The target is hydroxymethylglutaryl-CoA reductase from an Anaerolineae bacterium.

Target sequence: MSSTPVSILSKFYEQDSLHNTDDGFELVFRNRLAPTTLIGVGPLTIDGEQYSGEQVVIQLERPREGHSRPPTPIVRTAEQISDEKRVSFGVNVIARVAVSGPQLSPGPYRVALALRTKEVGDITVTADDEIVAEP

Starting nanobody, numbered sequentially along the chain: QVQLVESGGGLVQPGGSLRLSCAASGFTLSRALSSWVRQAPGEGFEWVSSITPDGDITDGDSAKGRFTTSRDDAKNTLYLQMSNLQPEDTGVYYCATIFHDDSGYALLSWGQGTQVTVSS

A model of the two together, with the target as the first chain:
Amino acid sequence: MSSTPVSILSKFYEQDSLHNTDDGFELVFRNRLAPTTLIGVGPLTIDGEQYSGEQVVIQLERPREGHSRPPTPIVRTAEQISDEKRVSFGVNVIARVAVSGPQLSPGPYRVALALRTKEVGDITVTADDEIVAEP
Amino acid sequence: QVQLVESGGGLVQPGGSLRLSCAASGFTLSRALSSWVRQAPGEGFEWVSSITPDGDITDGDSAKGRFTTSRDDAKNTLYLQMSNLQPEDTGVYYCATIFHDDSGYALLSWGQGTQVTVSS
């Protein structure tokens, strides 16, 4: 059985995007499947450790197209996204997810982001990535 | 038991038409978020169109004006009617769905694809 190009859920994750920042760490997702409406975000799980609420900041942005200046990104904490405060998550929109907290040690990680959507309910995007050791 | 089977691909000349089908079993398409995506040889996936459970359709740039997405709930089948096909439309076309199983878990299902080849 040949594998299809495969695990669409991992394709919603930008491989090699997991990295440490000054205030914690960051990773990137991209909507490649269908326009959706977010009515909840989180928890983000990294090897079993969960992050949610105000420590998780989601920045939604579109890639630059030619000379056009991209729209101003939408920035929300996970706590700020709810059924009452919905956020559009269109196709090719990048979700840059930043977490405040301790940095991650170098090594492999299993990541999972829970999303609540109006259109199809709750989904979880999973992938494997790593924090690369500095030379 | 969950299965998506694409069909209807083939070889056509430029300007030709094809209707692709995606037959679903093991879940109900009218409760799923569904998309057509395609992949040319050696390239990444390109989103073609989507349809929500409520029947709202959104088309990507490649589909606007030429392709029409529809869903037949009685047959549990998704369709892509393609017209005015050009060599750039060559690739494998997949249907992909997000739906919830009987236990409430969201699943992503992806068919094996159907080949569309546009050449003279």

All structures and shifts in binding described here are computed predictions, unconfirmed by measurement.

## Variant 1: S35D

With S35D in CDR1, the modelled interaction gets much weaker. The binder's Ser35 rests against target Leu33 and hydrogen-bonds to its backbone, whereas the aspartate variant cannot be placed reliably on the target. Burying a negative charge beside a hydrophobic residue is a likely cause.

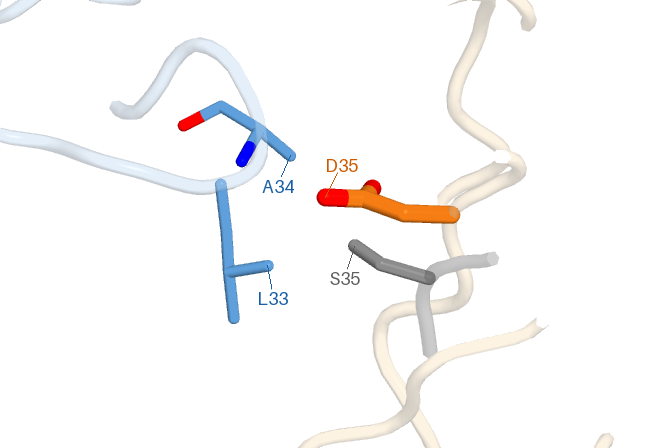
S35D beside target Leu33 and Ala34, with the old side chain in gray, the new one in orange and target residues in blue. In every panel, a dashed line is a polar contact in that particular model; some don't hold up in repeat predictions, and the text doesn't count them.

## Variant 2: S109A

S109A in CDR3 is predicted to improve binding greatly. Ser109 has no consistent partner, and alanine only grazes target Thr4, Pro5 and Val6. However, the binder shifts and brings its framework into play: Val2 meets target Val6, while Leu4 lies against target Thr4 and forms a backbone hydrogen bond to it. The benefit probably comes from this repositioning. This variant becomes the working design.

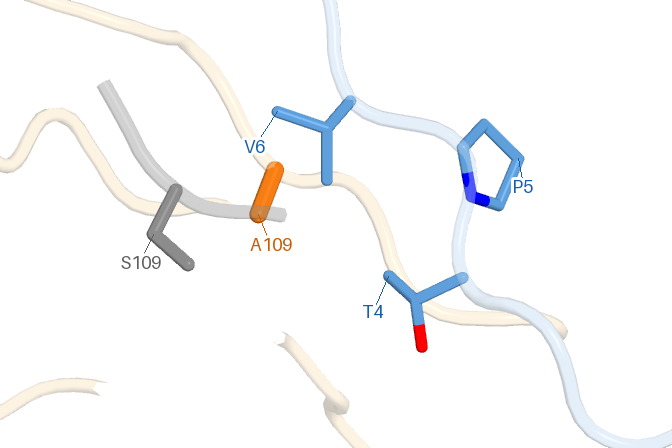
S109A with target Thr4, Pro5 and Val6.

## Variant 3: F99I

The CDR3 change F99I ranks far lower than the working design. Phe99 leans on target Val6, a contact the shorter, branched isoleucine does not keep. Binder Val2 and Leu4 also lose their partners, suggesting that the ring helps hold the target's N-terminal loop against the framework.

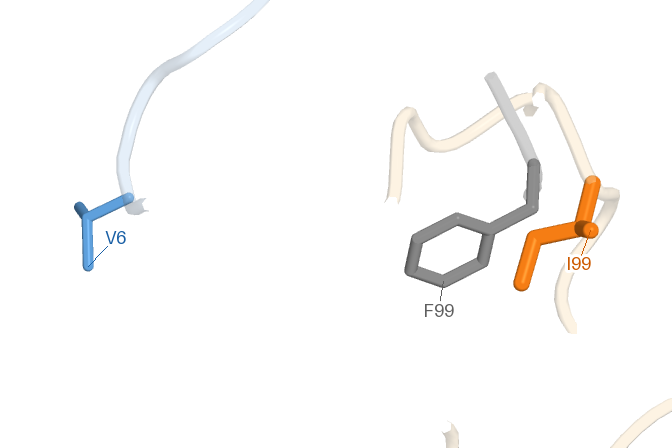
F99I and target Val6.

## Variant 4: L108I

L108I, also in CDR3, is computed to be unfavorable. The backbone hydrogen bond with target Ser7 and the contact with Leu9 survive, while the side chain trades target Lys11 for Ser7 and Leu33. Elsewhere, binder Ile98 leaves target Phe12, and binder Gln112 loses its hydrogen bond to the backbone of target Ser3. In this setting, the losses may outweigh the new packing.

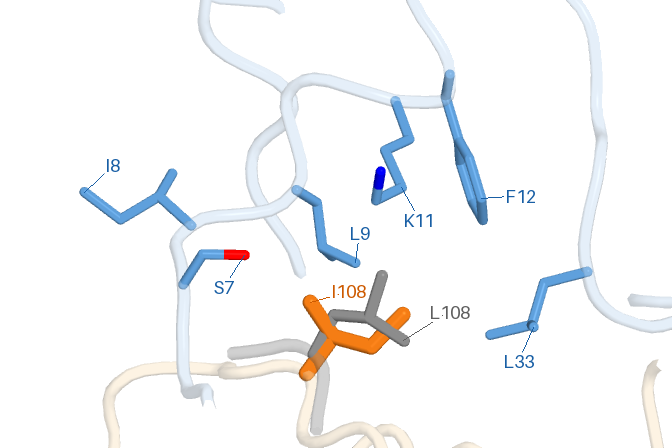
L108I among target Ser7, Leu9, Lys11, Phe12 and Leu33.

## Variant 5: T52D, P53H and L108I

Combining T52D and P53H in CDR2 with L108I is predicted to destabilize the complex severely. In the working design, Thr52 and Pro53 both touch target Glu119, and Leu108 engages target Ser7, Leu9 and Lys11. The variant yields no dependable binding arrangement, so contacts cannot show which change is responsible.

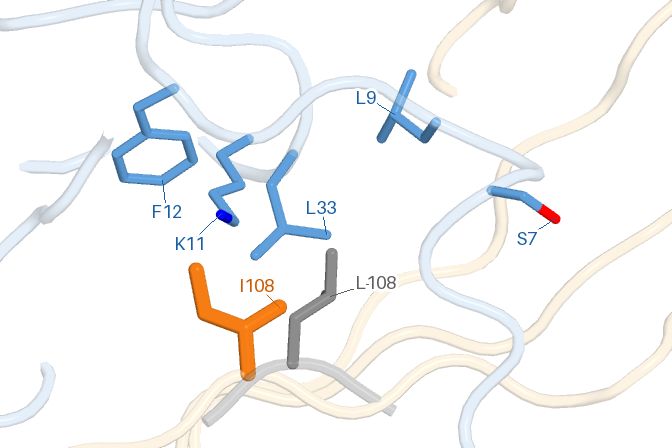
The L108I change with target Ser7, Leu9, Lys11, Phe12 and Leu33.

## Variant 6: P53H

P53H on its own ranks far lower. Proline sits against target Glu119, whereas histidine hardly reaches it here, and the framework contacts with target Thr4 and Val6 disappear. With these neighbors, replacing the rigid proline may alter CDR2 enough to disturb how the whole binder sits.

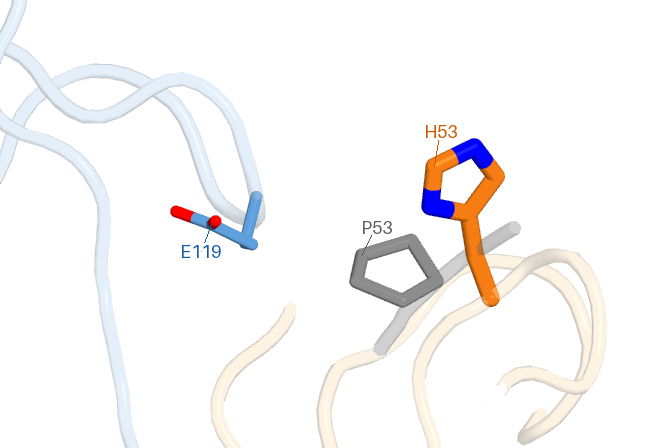
P53H and target Glu119.

## Variant 7: T58L

The CDR2 change T58L makes the modelled interaction much weaker. Leucine keeps threonine's contact with target Pro35, but binder Thr52 and Pro53 come away from target Glu119, and framework Trp110 loses its backbone hydrogen bond with target Pro5. The extra bulk appears to be accommodated at the expense of other parts of the interface.

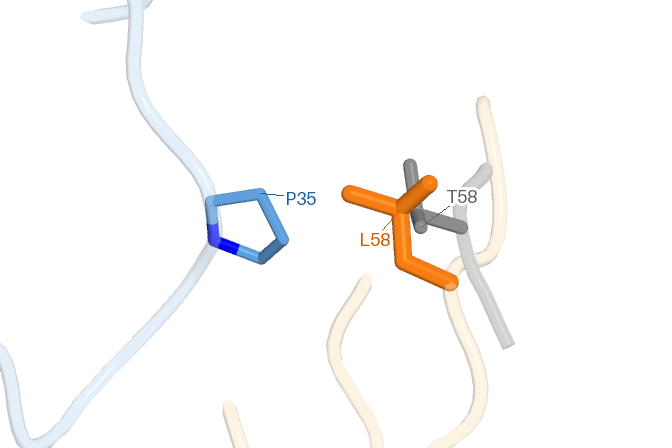
T58L next to target Pro35.

## Variant 8: P53A

P53A is predicted to impair binding greatly. Alanine does not maintain proline's contact with target Glu119 and gains nothing in exchange. A small side chain probably gives up both the ring's packing surface and its restraint on the loop.

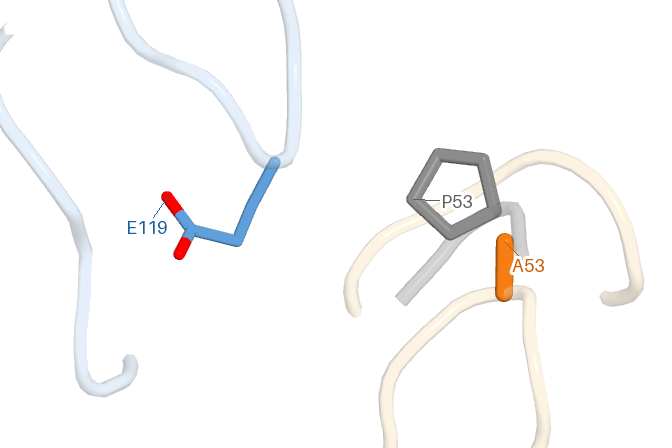
P53A shown with target Glu119.

## Variant 9: F99W

F99W is computed to be highly unfavorable. Tryptophan loses phenylalanine's contact with target Val6, and binder Val2 and Leu4 disengage, although binder Leu108 picks up target Ile8. Since isoleucine causes the same losses, the position seems to need phenylalanine's particular shape, beyond simply being hydrophobic or aromatic.

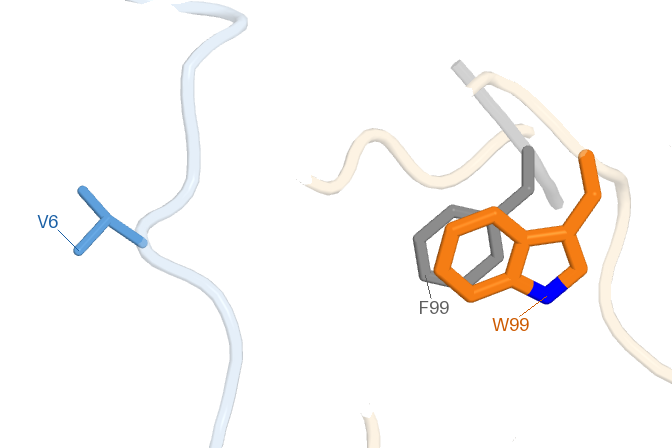
F99W shown with target Val6.

## Variant 10: S35N, P53H and L108I

Together, S35N, P53H and L108I rank far lower. Asn35 touches target Leu33 without serine's hydrogen bond, and His53 only brushes target Lys118 and Glu119. Ile108 keeps target Ser7 and Leu9 but exchanges Lys11 for Phe12. The binder's own Leu33 moves from target Ala34 to Glu119, while its Ser50 and Thr58 lose target Ala34 and Pro35, respectively. This comparison cannot assign the drop to any one change.

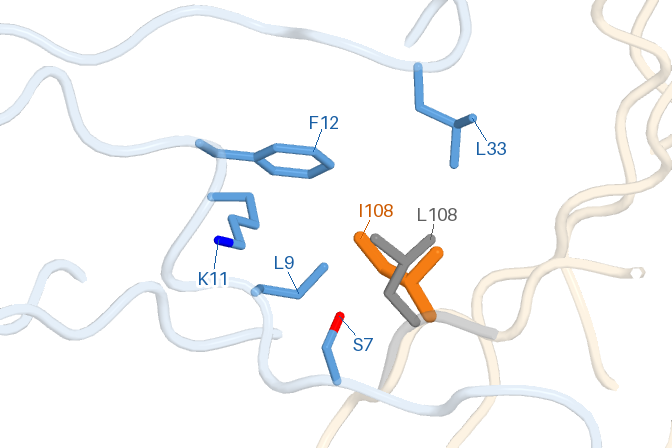
The L108I change amid target Ser7, Leu9, Lys11, Phe12 and Leu33.

## Variant 11: S35N, T52D and L108I

The combination of S35N, T52D and L108I is predicted to stabilize the complex. Asp52 retains threonine's contact with target Glu119 and adds a salt bridge to target Lys118, which binder Asp56 now pairs with too. Asn35 stays against target Leu33 without the hydrogen bond. Ile108 keeps its backbone bond to target Ser7 and turns from Leu9 and Lys11 to target Leu33.

Binder Trp47 gains target Ala34 as binder Leu33 and Ser50 leave it, and binder Leu33 takes over from Pro53 against target Glu119. The charge pairing plausibly helps, though this variant does not isolate it. All three changes join S109A in the working design.

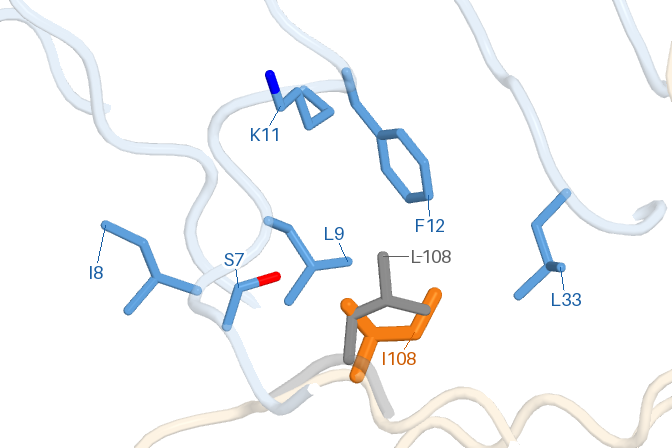
The L108I change with target Ser7, Ile8, Leu9, Lys11, Phe12 and Leu33.

## Variant 12: P53D

With P53D, the modelled interaction becomes far weaker. Pro53 now makes only glancing contact with target Glu119, yet aspartate leaves the binder without a reliable placement. Another negative charge next to binder Asp52 and target Glu119 may create too much repulsion.

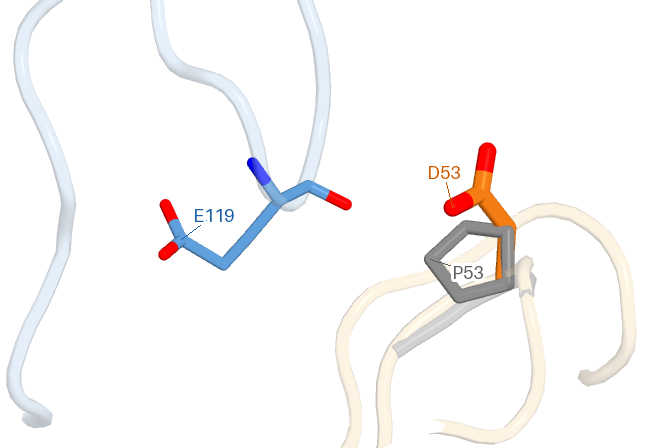
P53D near target Glu119, with the variant overlaid on the earlier design's pose.

## Variant 13: P53H

On the current working design, P53H is predicted to improve binding, and it is carried forward. Where proline only skims target Glu119, histidine nestles against Glu119 and Val120, hydrogen-bonds to the backbone of Lys118 and forms a main-chain hydrogen bond with Glu119. Binder Asp54 joins the salt bridges to target Lys118, and binder Ile108 regains target Leu9. These gains apparently outweigh binder Asp52 coming close to the like-charged target Glu119.

The same change ranks far lower in variant 6, so its value depends on the surrounding sequence. Variant 5 differs from this design only in lacking S35N, and variant 10 only in lacking T52D. Both rank far lower, which indicates that histidine needs Asn35 and Asp52 together here. The contacts do not explain why Asn35 matters.

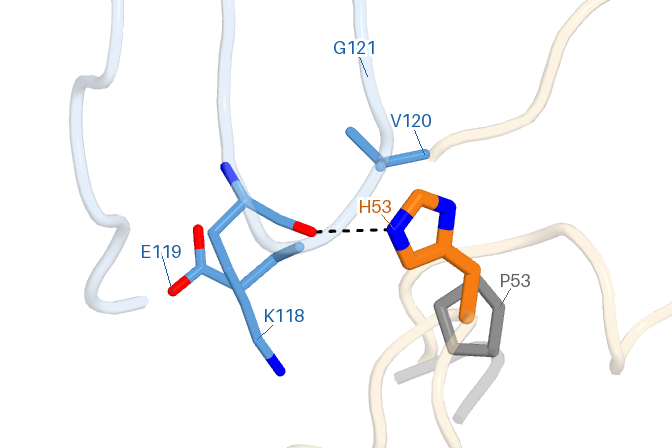
P53H with target Lys118, Glu119, Val120 and Gly121.

## Variant 14: F99P

F99P is predicted to destabilize the complex greatly. The ring that rests on target Val6 is removed, and no trustworthy bound structure emerges. Proline also restricts the backbone and lacks an amide hydrogen, so it may distort CDR3.

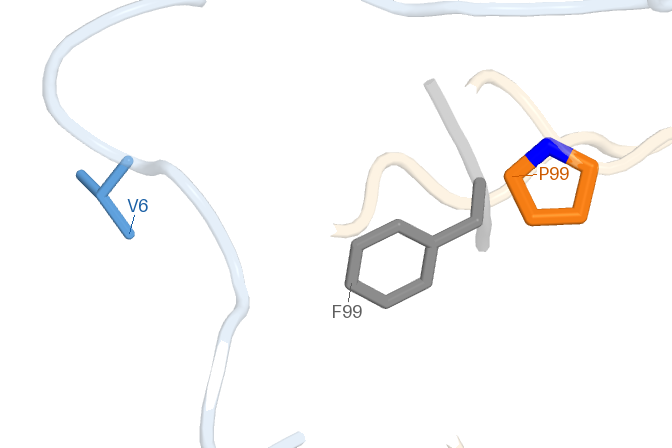
F99P and target Val6.

## Variant 15: D52L, L107I and I108H

The set D52L, L107I and I108H is computed to be strongly unfavorable, and the binder's position becomes uncertain. Leucine cannot reproduce Asp52's salt bridge to target Lys118. L107I reshapes a CDR3 side chain that contacts target Val6 and Ile8, and I108H puts a polar ring where isoleucine meets target Leu9. Any of these could contribute.

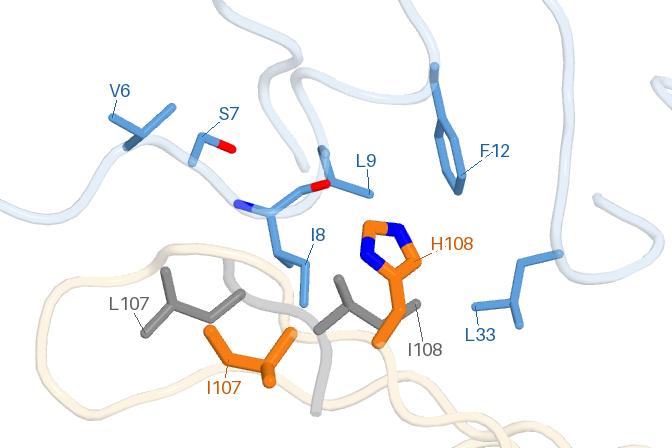
I108H and L107I with target Val6, Ser7, Ile8, Leu9, Phe12 and Leu33.

## Variant 16: D56W

D56W in CDR2 ranks lower than the working design. Aspartate's salt bridge to target Lys118 gives way to a marginal tryptophan contact, and binder Asp54 loses its bridge as well. Binder Asp52 no longer crowds the charge of target Glu119, but that relief seems too small to compensate.

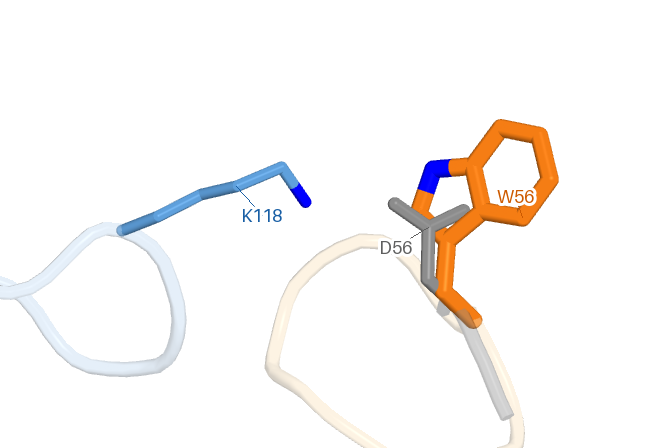
D56W beside target Lys118.

## The resulting design and what the target favors

The best design overall is variant 13, which carries S35N, T52D, P53H, L108I and S109A. It ranks far higher than the starting nanobody, and its interface is predicted with confidence.

Final sequence: QVQLVESGGGLVQPGGSLRLSCAASGFTLSRALSNWVRQAPGEGFEWVSSIDHDGDITDGDSAKGRFTTSRDDAKNTLYLQMSNLQPEDTGVYYCATIFHDDSGYALIAWGQGTQVTVSS

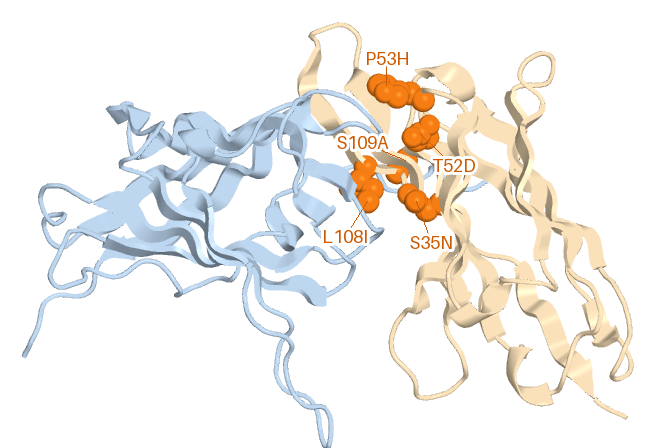
The whole final complex, with the target in pale blue, the binder in pale orange and side chains that differ from the start as orange spheres.

Along the target's N-terminal loop, the predictions favor closely fitting nonpolar side chains supported by backbone hydrogen bonds. Binder Val2, Phe99 and Leu107 gather around target Val6, while binder Leu4, Ile108 and Trp110 bond to target Thr4, Ser7 and Pro5, respectively. Alanine is preferred over serine at binder position 109. Isoleucine at 108 is accommodated, but no variant shows it helping on its own.

Around target Leu33, Ala34, Pro35 and Val120, the models favor hydrophobic packing from binder Leu33, Trp47 and Ile98, with a neutral polar residue at 35. At target Lys118 and Glu119, they favor aspartates at binder positions 52, 54 and 56, plus a hydrogen-bonding histidine at 53, provided Asn35 and Asp52 accompany it.

The predictions argue against aspartate at binder positions 35 or 53, alanine at 53, bulky hydrophobic replacements at 56 or 58, and exchanging Phe99 for isoleucine, tryptophan or proline. They also support retesting a rejected change once the residues around it have changed.